Shaping a nanobody against a Frankiaceae helicase

The target is a helicase from Frankiaceae, possibly just one domain of it: MNNEPQIAAADRARRRERLEHSVQQLSDAQVQADEDEFRLGLAALREFSHNHGHTRVPDGQLDPSGFPLATWVAGQRVAHLEDRLPPARRSALERIPGWQWEPATQR

The starting binder is a nanobody, numbered sequentially along its chain: QVQLVESGGGLVQAGGSLRLSCAASGFTSPILQMAWYRQAPGKEREWVAAIFAGRVGTKYADSVKGRFTISRDNAKNTVYLQMNSLKPEDTAVYYCYVFTDDPYWGQGTQVTVSA

Predicted starting complex, target first:
């Protein structure tokens, strides 16, 4: 009997440690995935701007490569509106020729 | 030096399956996209399936949804296309595509689906 509480505590500690490690790995992976997605979206938008002379991506349209550019662009505009867009990302988008934060929408 | 080595093409009867592989090597920048395109005789190259970085995940052309599955092995930098329930209209040269800061194309592998 006297070892069951100590064994159970050790098991809980090991489970907690594994969980904490897994959460950190997921957090790091999420940060990297988010950065990669931004680079990809920016590259797709740059190509769209080059080909069309503007950044008014048609609603629901996929890029010729299957990338959901319209959805991605809308997400960046919403993040900016909600003050969630990091300054570096704001600057990167603003350097795209023809970029507008509120294209053809009322205030 | 960047290399894309495709394999797995061939001749198969309608309703059959093939698995294409593309081993990517020599990349020094992060791979943001791996994809398959195809080109049938007399037609333009068309997108088939892609794995995108981030939360976008996998996407498929409507003509192959439910029949084809794209996957990757990150340890080997290899992308696969599992092609099931093949139809004669799937006959084409299939090209591996990788995007980093630049696009890279494989040489293509022939898939022929006979009636």
């Amino acid at each position: 009997m006297n070892n069951e509480p100590q064994i159970a505590a050790a098991d809980r500690a090991r489970r907690r440690e594994r969980l904490e490690h897994s959460v950190q790995q997921l957090s790091d992976a999420q940060v990297q995935a988010d950065e990669d997605e931004f680079r990809l979206g920016l590259a797709a938008l740059r190509e769209f701007s080059h080909n069309h002379g503007h950044t008014r991506v048609p609603d629901g349209q996929l890029d010729p490569s299957g990338f959901p550019l319209a959805t991605w662009v809308a997400g960046q505009r919403v993040a900016h509106l909600e003050d969630r867009l990091p300054p570096a990302r704001r600057s990167a988008l603003e350097r795209i020729p023809g970029w507008q934060w509120e294209p053809a929408t009322q205030r | 030096q960047v290399q894309l080595v495709e394999s797995g093409g061939g001749l198969v009867q309608a309703g059959g399956s093939l698995r294409l592989s593309c081993a990517a090597s020599g990349f020094t920048s992060p791979i943001l996209q791996m994809a398959w395109y195809r080109q049938a005789p007399g037609k333009e190259r068309e997108w088939v399936a892609a794995i995108f970085a981030g939360r976008v995940g996998t996407k498929y052309a409507d003509s192959v949804k439910g029949r084809f599955t794209i996957s990757r092995d990150n340890a080997k930098n290899t992308v696969y296309l599992q092609m099931n329930s093949l139809k004669p209209e799937d006959t084409a040269v299939y090209y591996c595509y990788v995007f980093t800061d630049d696009p890279y194309w494989g040489q293509g592998t022939q898939v022929t689906v006979s009636a």

The site includes a helical stretch of the target bearing Asp36, Glu37, Arg39, Leu40 and Ala43, and a loop from Pro64 to Pro68. The binder initially meets it through CDR1, CDR2, CDR3 and framework Trp47. Every structure and change in binding here is computed, not measured. Each mutant is compared with the parent, the best design so far, and its substitutions are kept only if it does better.

What is the predicted effect on binding of asparagine in place of the binder's Pro30, with tyrosine in place of Gly54? Strongly negative. In the parent, Pro30 in CDR1 grazes the target's Arg39, and Gly54 in CDR2 grazes Ala33 and Glu37. The mutant has no reliable docking position, and neither substitution can be singled out.

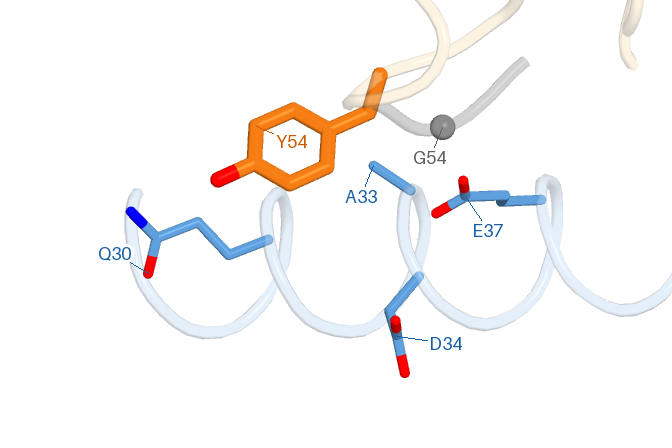
Tyrosine in place of Gly54 near the target's Ala33 and Glu37, with the old side chain gray, the new orange and target residues blue. Throughout, dashed lines are the polar contacts of just the one model drawn; the text counts only contacts that most of the models share.

Is a mutant with only phenylalanine in place of Gly54 expected to hold the target more tightly? Seemingly not; its grip loosens greatly, and no convincing complex forms. Glycine may fit where a ring cannot, or permit a backbone turn that other residues resist.

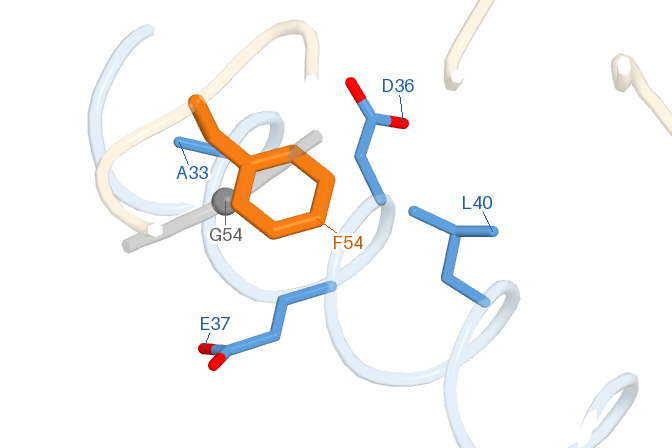
Phenylalanine in place of Gly54, with the target's Ala33, Asp36 and Glu37.

Does lysine in place of Pro103 gain or lose predicted affinity? It gains affinity. This CDR3 proline has no lasting contact with the target, whereas lysine forms a salt bridge with the target's Glu47. Pairing opposite charges probably explains the gain, and Lys103 joins the parent.

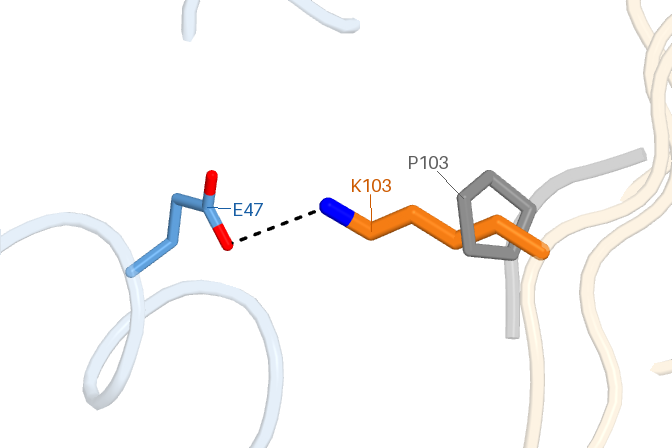
Lysine in place of Pro103, with the target's Glu47.

Does tyrosine in place of Phe52 help or hurt modelled binding? It hurts badly. The CDR2 phenylalanine rests against the target's Leu40, Gly66 and Phe67, but the mutant finds no dependable placement. Tyrosine adds only a hydroxyl, suggesting there is no room or partner for one at the ring's tip.

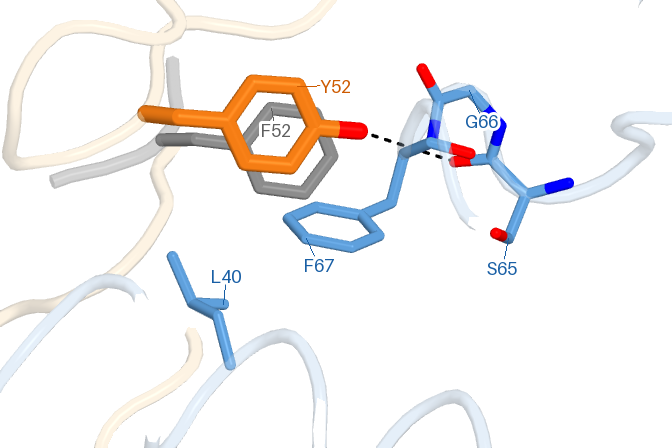
Tyrosine in place of Phe52, with the target's Leu40, Gly66 and Phe67.

What do lysine in place of Ala50 and arginine in place of Val56 do to the predicted interaction? They loosen it severely. In the parent's CDR2, Ala50 brushes the target's Ser65, while Val56 lies against Phe67 and Pro68. The mutant cannot be placed with confidence; long, charged chains may suit this uncharged loop poorly, though either could be responsible.

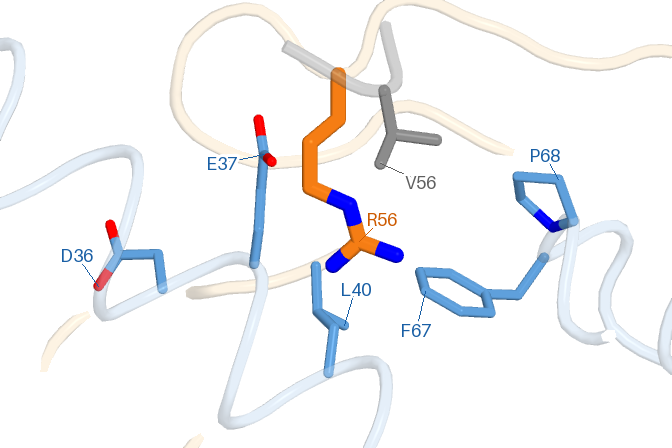
Arginine in place of Val56, overlaid on the parent's pose, with the target's Glu37, Phe67 and Pro68.

How does phenylalanine in place of Val56 affect computed binding? Very positively. The ring keeps valine's contacts with the target's Phe67 and Pro68 and also reaches Glu37, Thr71 and Trp72, apparently filling a partly aromatic patch that valine cannot span. The binder's Gln33 also settles against the target's Leu40. Phe56 is carried forward.

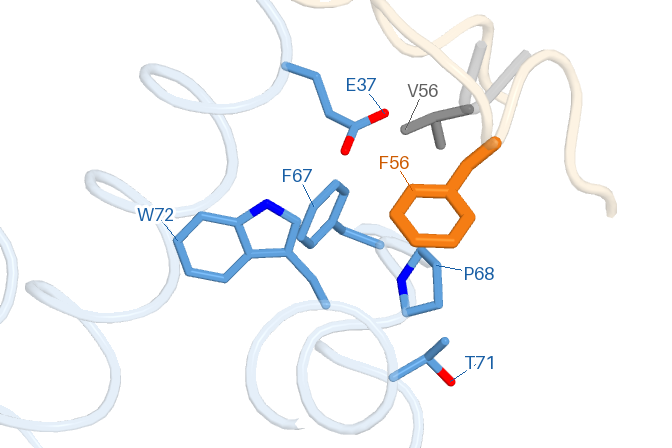
Phenylalanine in place of Val56, with the target's Glu37, Phe67, Pro68, Thr71 and Trp72.

Does leucine in place of Gly54 give a tighter predicted hold? Seemingly not; the hold is far weaker. Glycine's light touch on the target's Ala33 and Glu37 gives way to uncertain docking, so the difficulty here extends beyond aromatic rings.

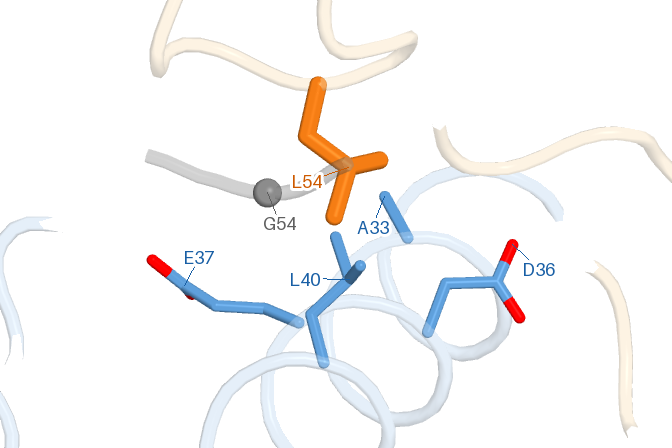
Leucine in place of Gly54, with the target's Ala33, Asp36 and Glu37.

Is affinity expected to rise or fall with phenylalanine in place of Leu32? It falls steeply. This CDR1 leucine nestles against the target's Asp36, Arg39 and Leu40, and the mutant has no trustworthy pose. Both residues are hydrophobic, so size or shape is the likelier problem.

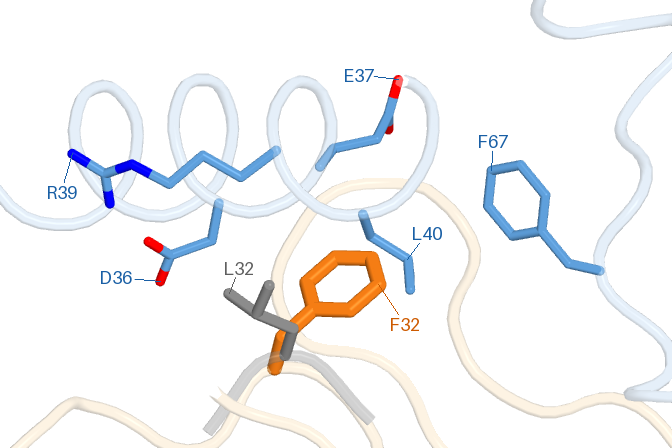
Phenylalanine in place of Leu32, overlaid on the parent's pose, with the target's Asp36, Arg39 and Leu40.

How would you rate phenylalanine in place of Ala50, with tyrosine in place of Phe52? The pair hurts predicted binding greatly. The parent's contacts with the target's Leu40 and Ser65 to Phe67 give way to an unresolved complex. Tyr52 has already had this effect alone, so we learn little about Phe50.

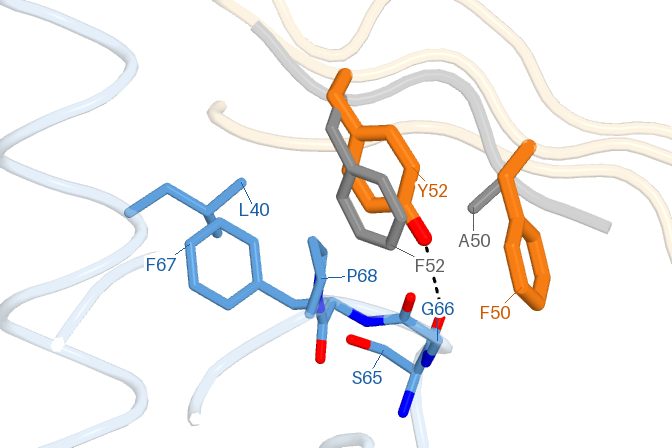
Phenylalanine in place of Ala50 and tyrosine in place of Phe52, with the target's Leu40, Ser65, Gly66 and Phe67.

What happens to the modelled interaction with serine in place of Pro30 and asparagine in place of Phe52? It tightens. Serine, like proline, only skims the target's Asp36 and Arg39, now brushing Gln32 too. Asparagine still lies against Leu40 and Phe67, and its amide hydrogen-bonds to the backbone of Gly66. That bond is a plausible source of the gain, but the substitutions are not tested separately. Both enter the parent.

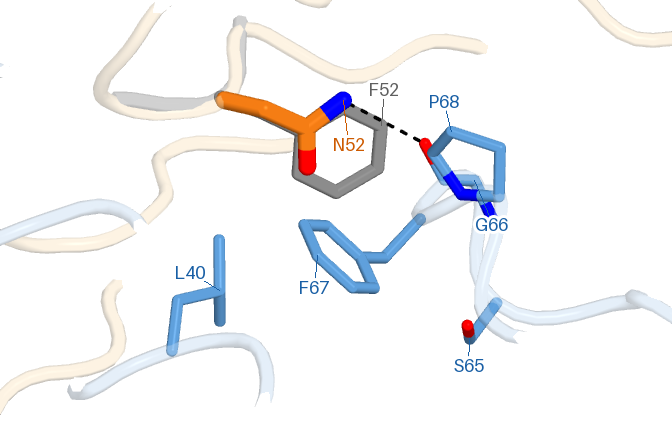
Asparagine in place of Phe52, with the target's Leu40, Gly66 and Phe67.

What is the predicted effect of leucine in place of Ala53, with arginine in place of Lys59? Sharply negative. These CDR2 positions keep their respective contacts with the target's Asp36 and Pro68, but the binder's Phe56 loses touch with Thr71. That small change hardly explains so large a loss.

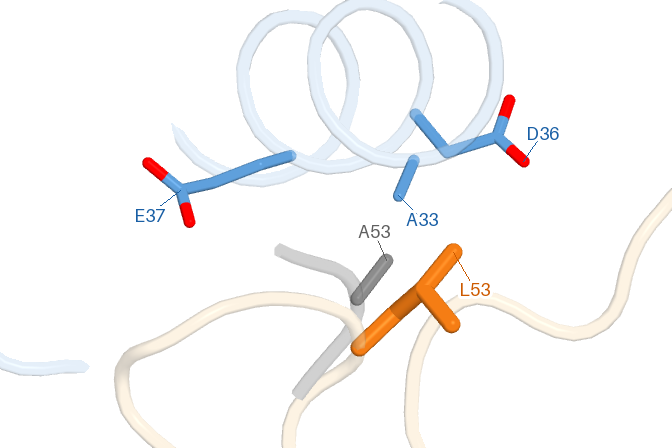
Leucine in place of Ala53, with the target's Ala33, Asp36 and Glu37.

With lysine in place of Ala53 and valine in place of Phe99, is the computed grip tighter? Seemingly not; it loosens. Lysine adds a salt bridge with the target's Asp36. In CDR3, however, phenylalanine covers Leu40 and Ala43, while valine only just reaches Leu40. Lost hydrophobic contact may outweigh the new charge pair, though the effects cannot be separated.

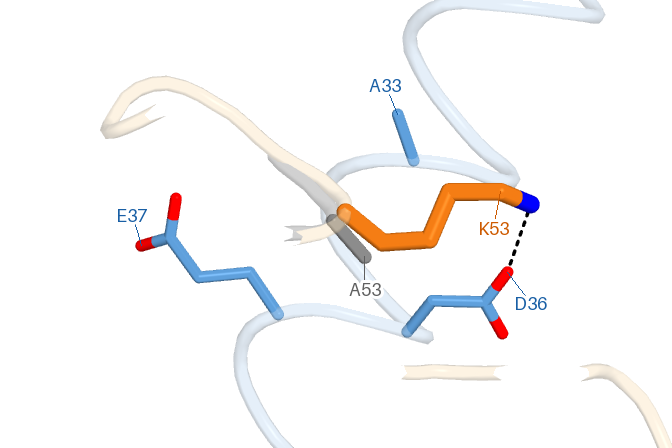
Lysine in place of Ala53, with the target's Ala33, Asp36 and Glu37.

Does the mutant with leucine in place of Gln33 gain or lose predicted affinity? It loses a great deal. The CDR1 glutamine leans on the target's Leu40, but leucine keeps no consistent contact, and the binder shifts position. A greasier side chain does not guarantee better packing.

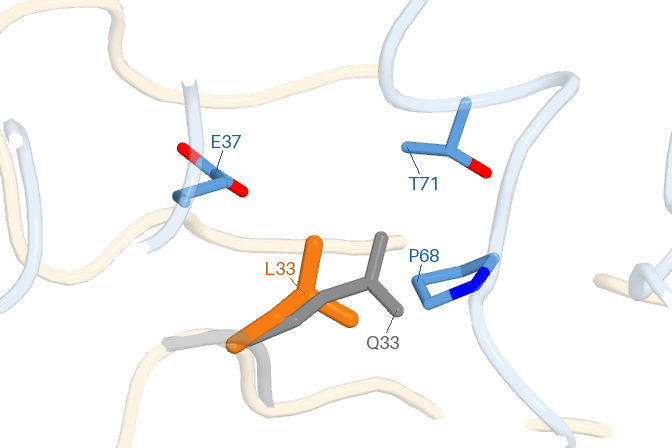
Leucine in place of Gln33, with the parent overlaid on the new pose and the target's Glu37, Pro68 and Thr71.

Is leucine in place of Ala53, on its own, expected to help or hurt? It hurts considerably, so the earlier loss need not involve Arg59. Both alanine and leucine touch the target's Asp36, and the contacts offer no explanation. Hydrophobic bulk beside an acidic group may be costly.

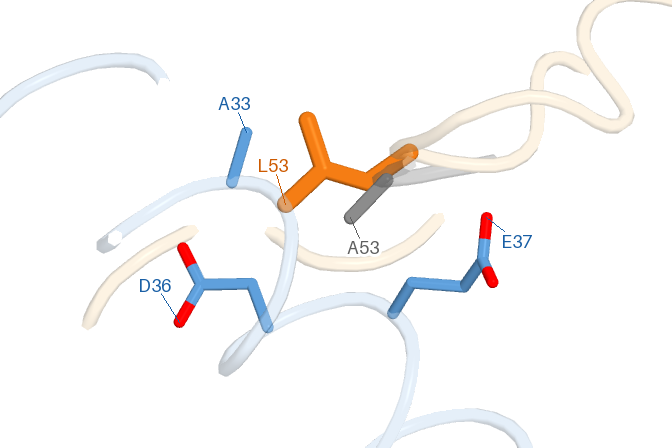
Leucine alone in place of Ala53, with the target's Ala33, Asp36 and Glu37.

What does isoleucine in place of Phe56 do to the predicted interaction? It loosens it. Isoleucine retains the target's Glu37, Phe67 and Pro68 but falls short of Thr71 and Trp72, and the binder's Arg55 loses its salt bridge with Glu37. The ring's reach seems to matter.

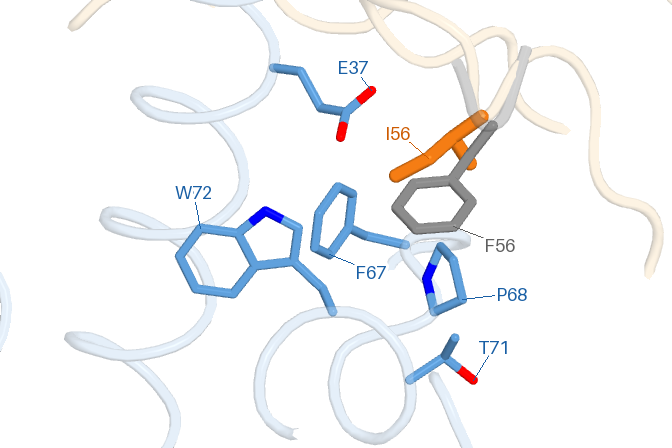
Isoleucine in place of Phe56, with the target's Glu37, Phe67, Pro68, Thr71 and Trp72.

How do tyrosine in place of Leu32 and histidine in place of Gly54 affect modelled binding? Very negatively. The parent's fit along the target's helix, from Ala33 to Leu40, is replaced by no clear arrangement. Other rings have done the same at each position, so either could suffice.

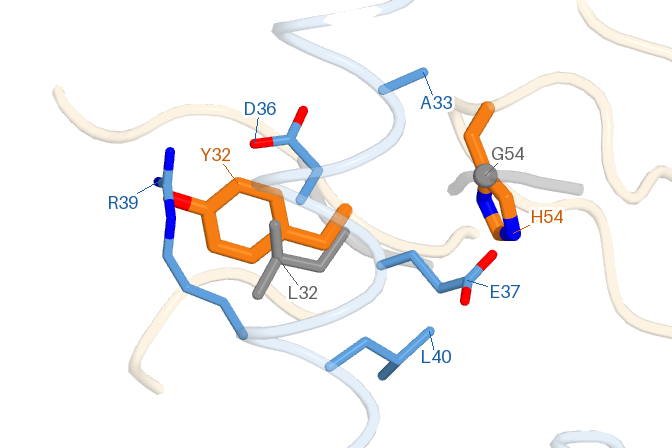
Tyrosine in place of Leu32 and histidine in place of Gly54, overlaid on the parent's pose, with the target's Ala33, Asp36, Glu37, Arg39 and Leu40.

Should proline in place of Arg55 hold the target more tightly? Seemingly not; the predicted grip slackens. This CDR2 arginine engages the target's Glu37 through both a salt bridge and a backbone hydrogen bond. Proline, lacking a charge and a backbone NH, merely rests against it, which probably accounts for the loss.

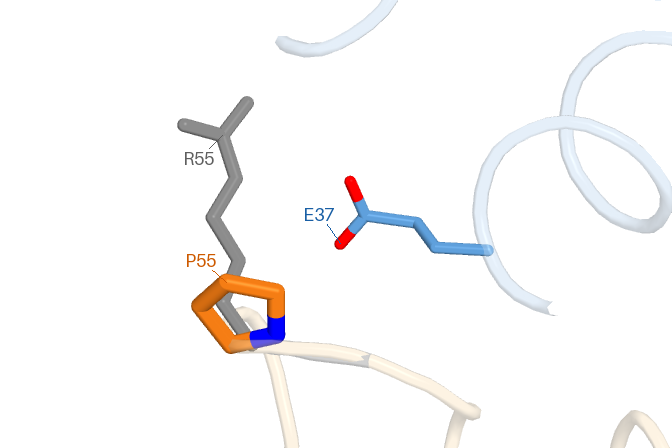
Proline in place of Arg55, with the target's Glu37.

Does arginine in place of Gln33 gain or lose computed affinity? It loses affinity. Arginine preserves the contact with the target's Leu40 and adds a hydrogen bond to Ser65, so the contacts leave the loss unexplained.

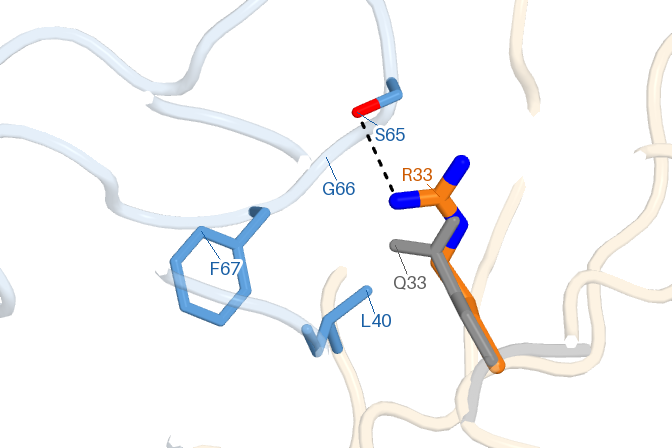
Arginine in place of Gln33, with the target's Leu40, Ser65, Gly66 and Phe67.

The best design carries Ser30, Asn52, Phe56 and Lys103, and is predicted to bind far better than the starting nanobody, with a confidently modelled interface: QVQLVESGGGLVQAGGSLRLSCAASGFTSSILQMAWYRQAPGKEREWVAAINAGRFGTKYADSVKGRFTISRDNAKNTVYLQMNSLKPEDTAVYYCYVFTDDKYWGQGTQVTVSA

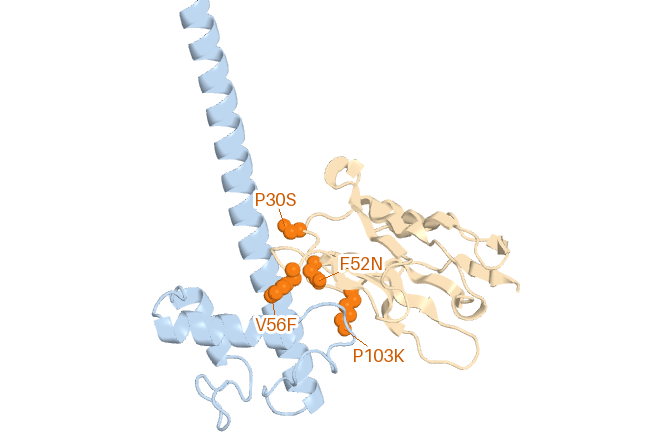
The final complex, with the target pale blue, the binder pale orange and the side chains that differ from the start as orange spheres.

For this target, the predictions favor an aromatic ring at binder position 56, reaching across the target's Phe67 and Pro68 to Thr71 and Trp72. They favor positive charges at 55 and 103, paired with Glu37 and Glu47. Around the target's Leu40, they support keeping the binder's Leu32, Gln33 and, less certainly, Phe99. At 52, asparagine bonded to the target's Gly66 backbone does well, at least alongside Ser30.

They also favor keeping the binder's Gly54 and Ala53 small, and avoiding rings at 32, tyrosine at 52, and leucine or arginine at 33. An added salt bridge or hydrogen bond does not by itself ensure better predicted binding; the side chain and its neighbours must also suit the surface they meet.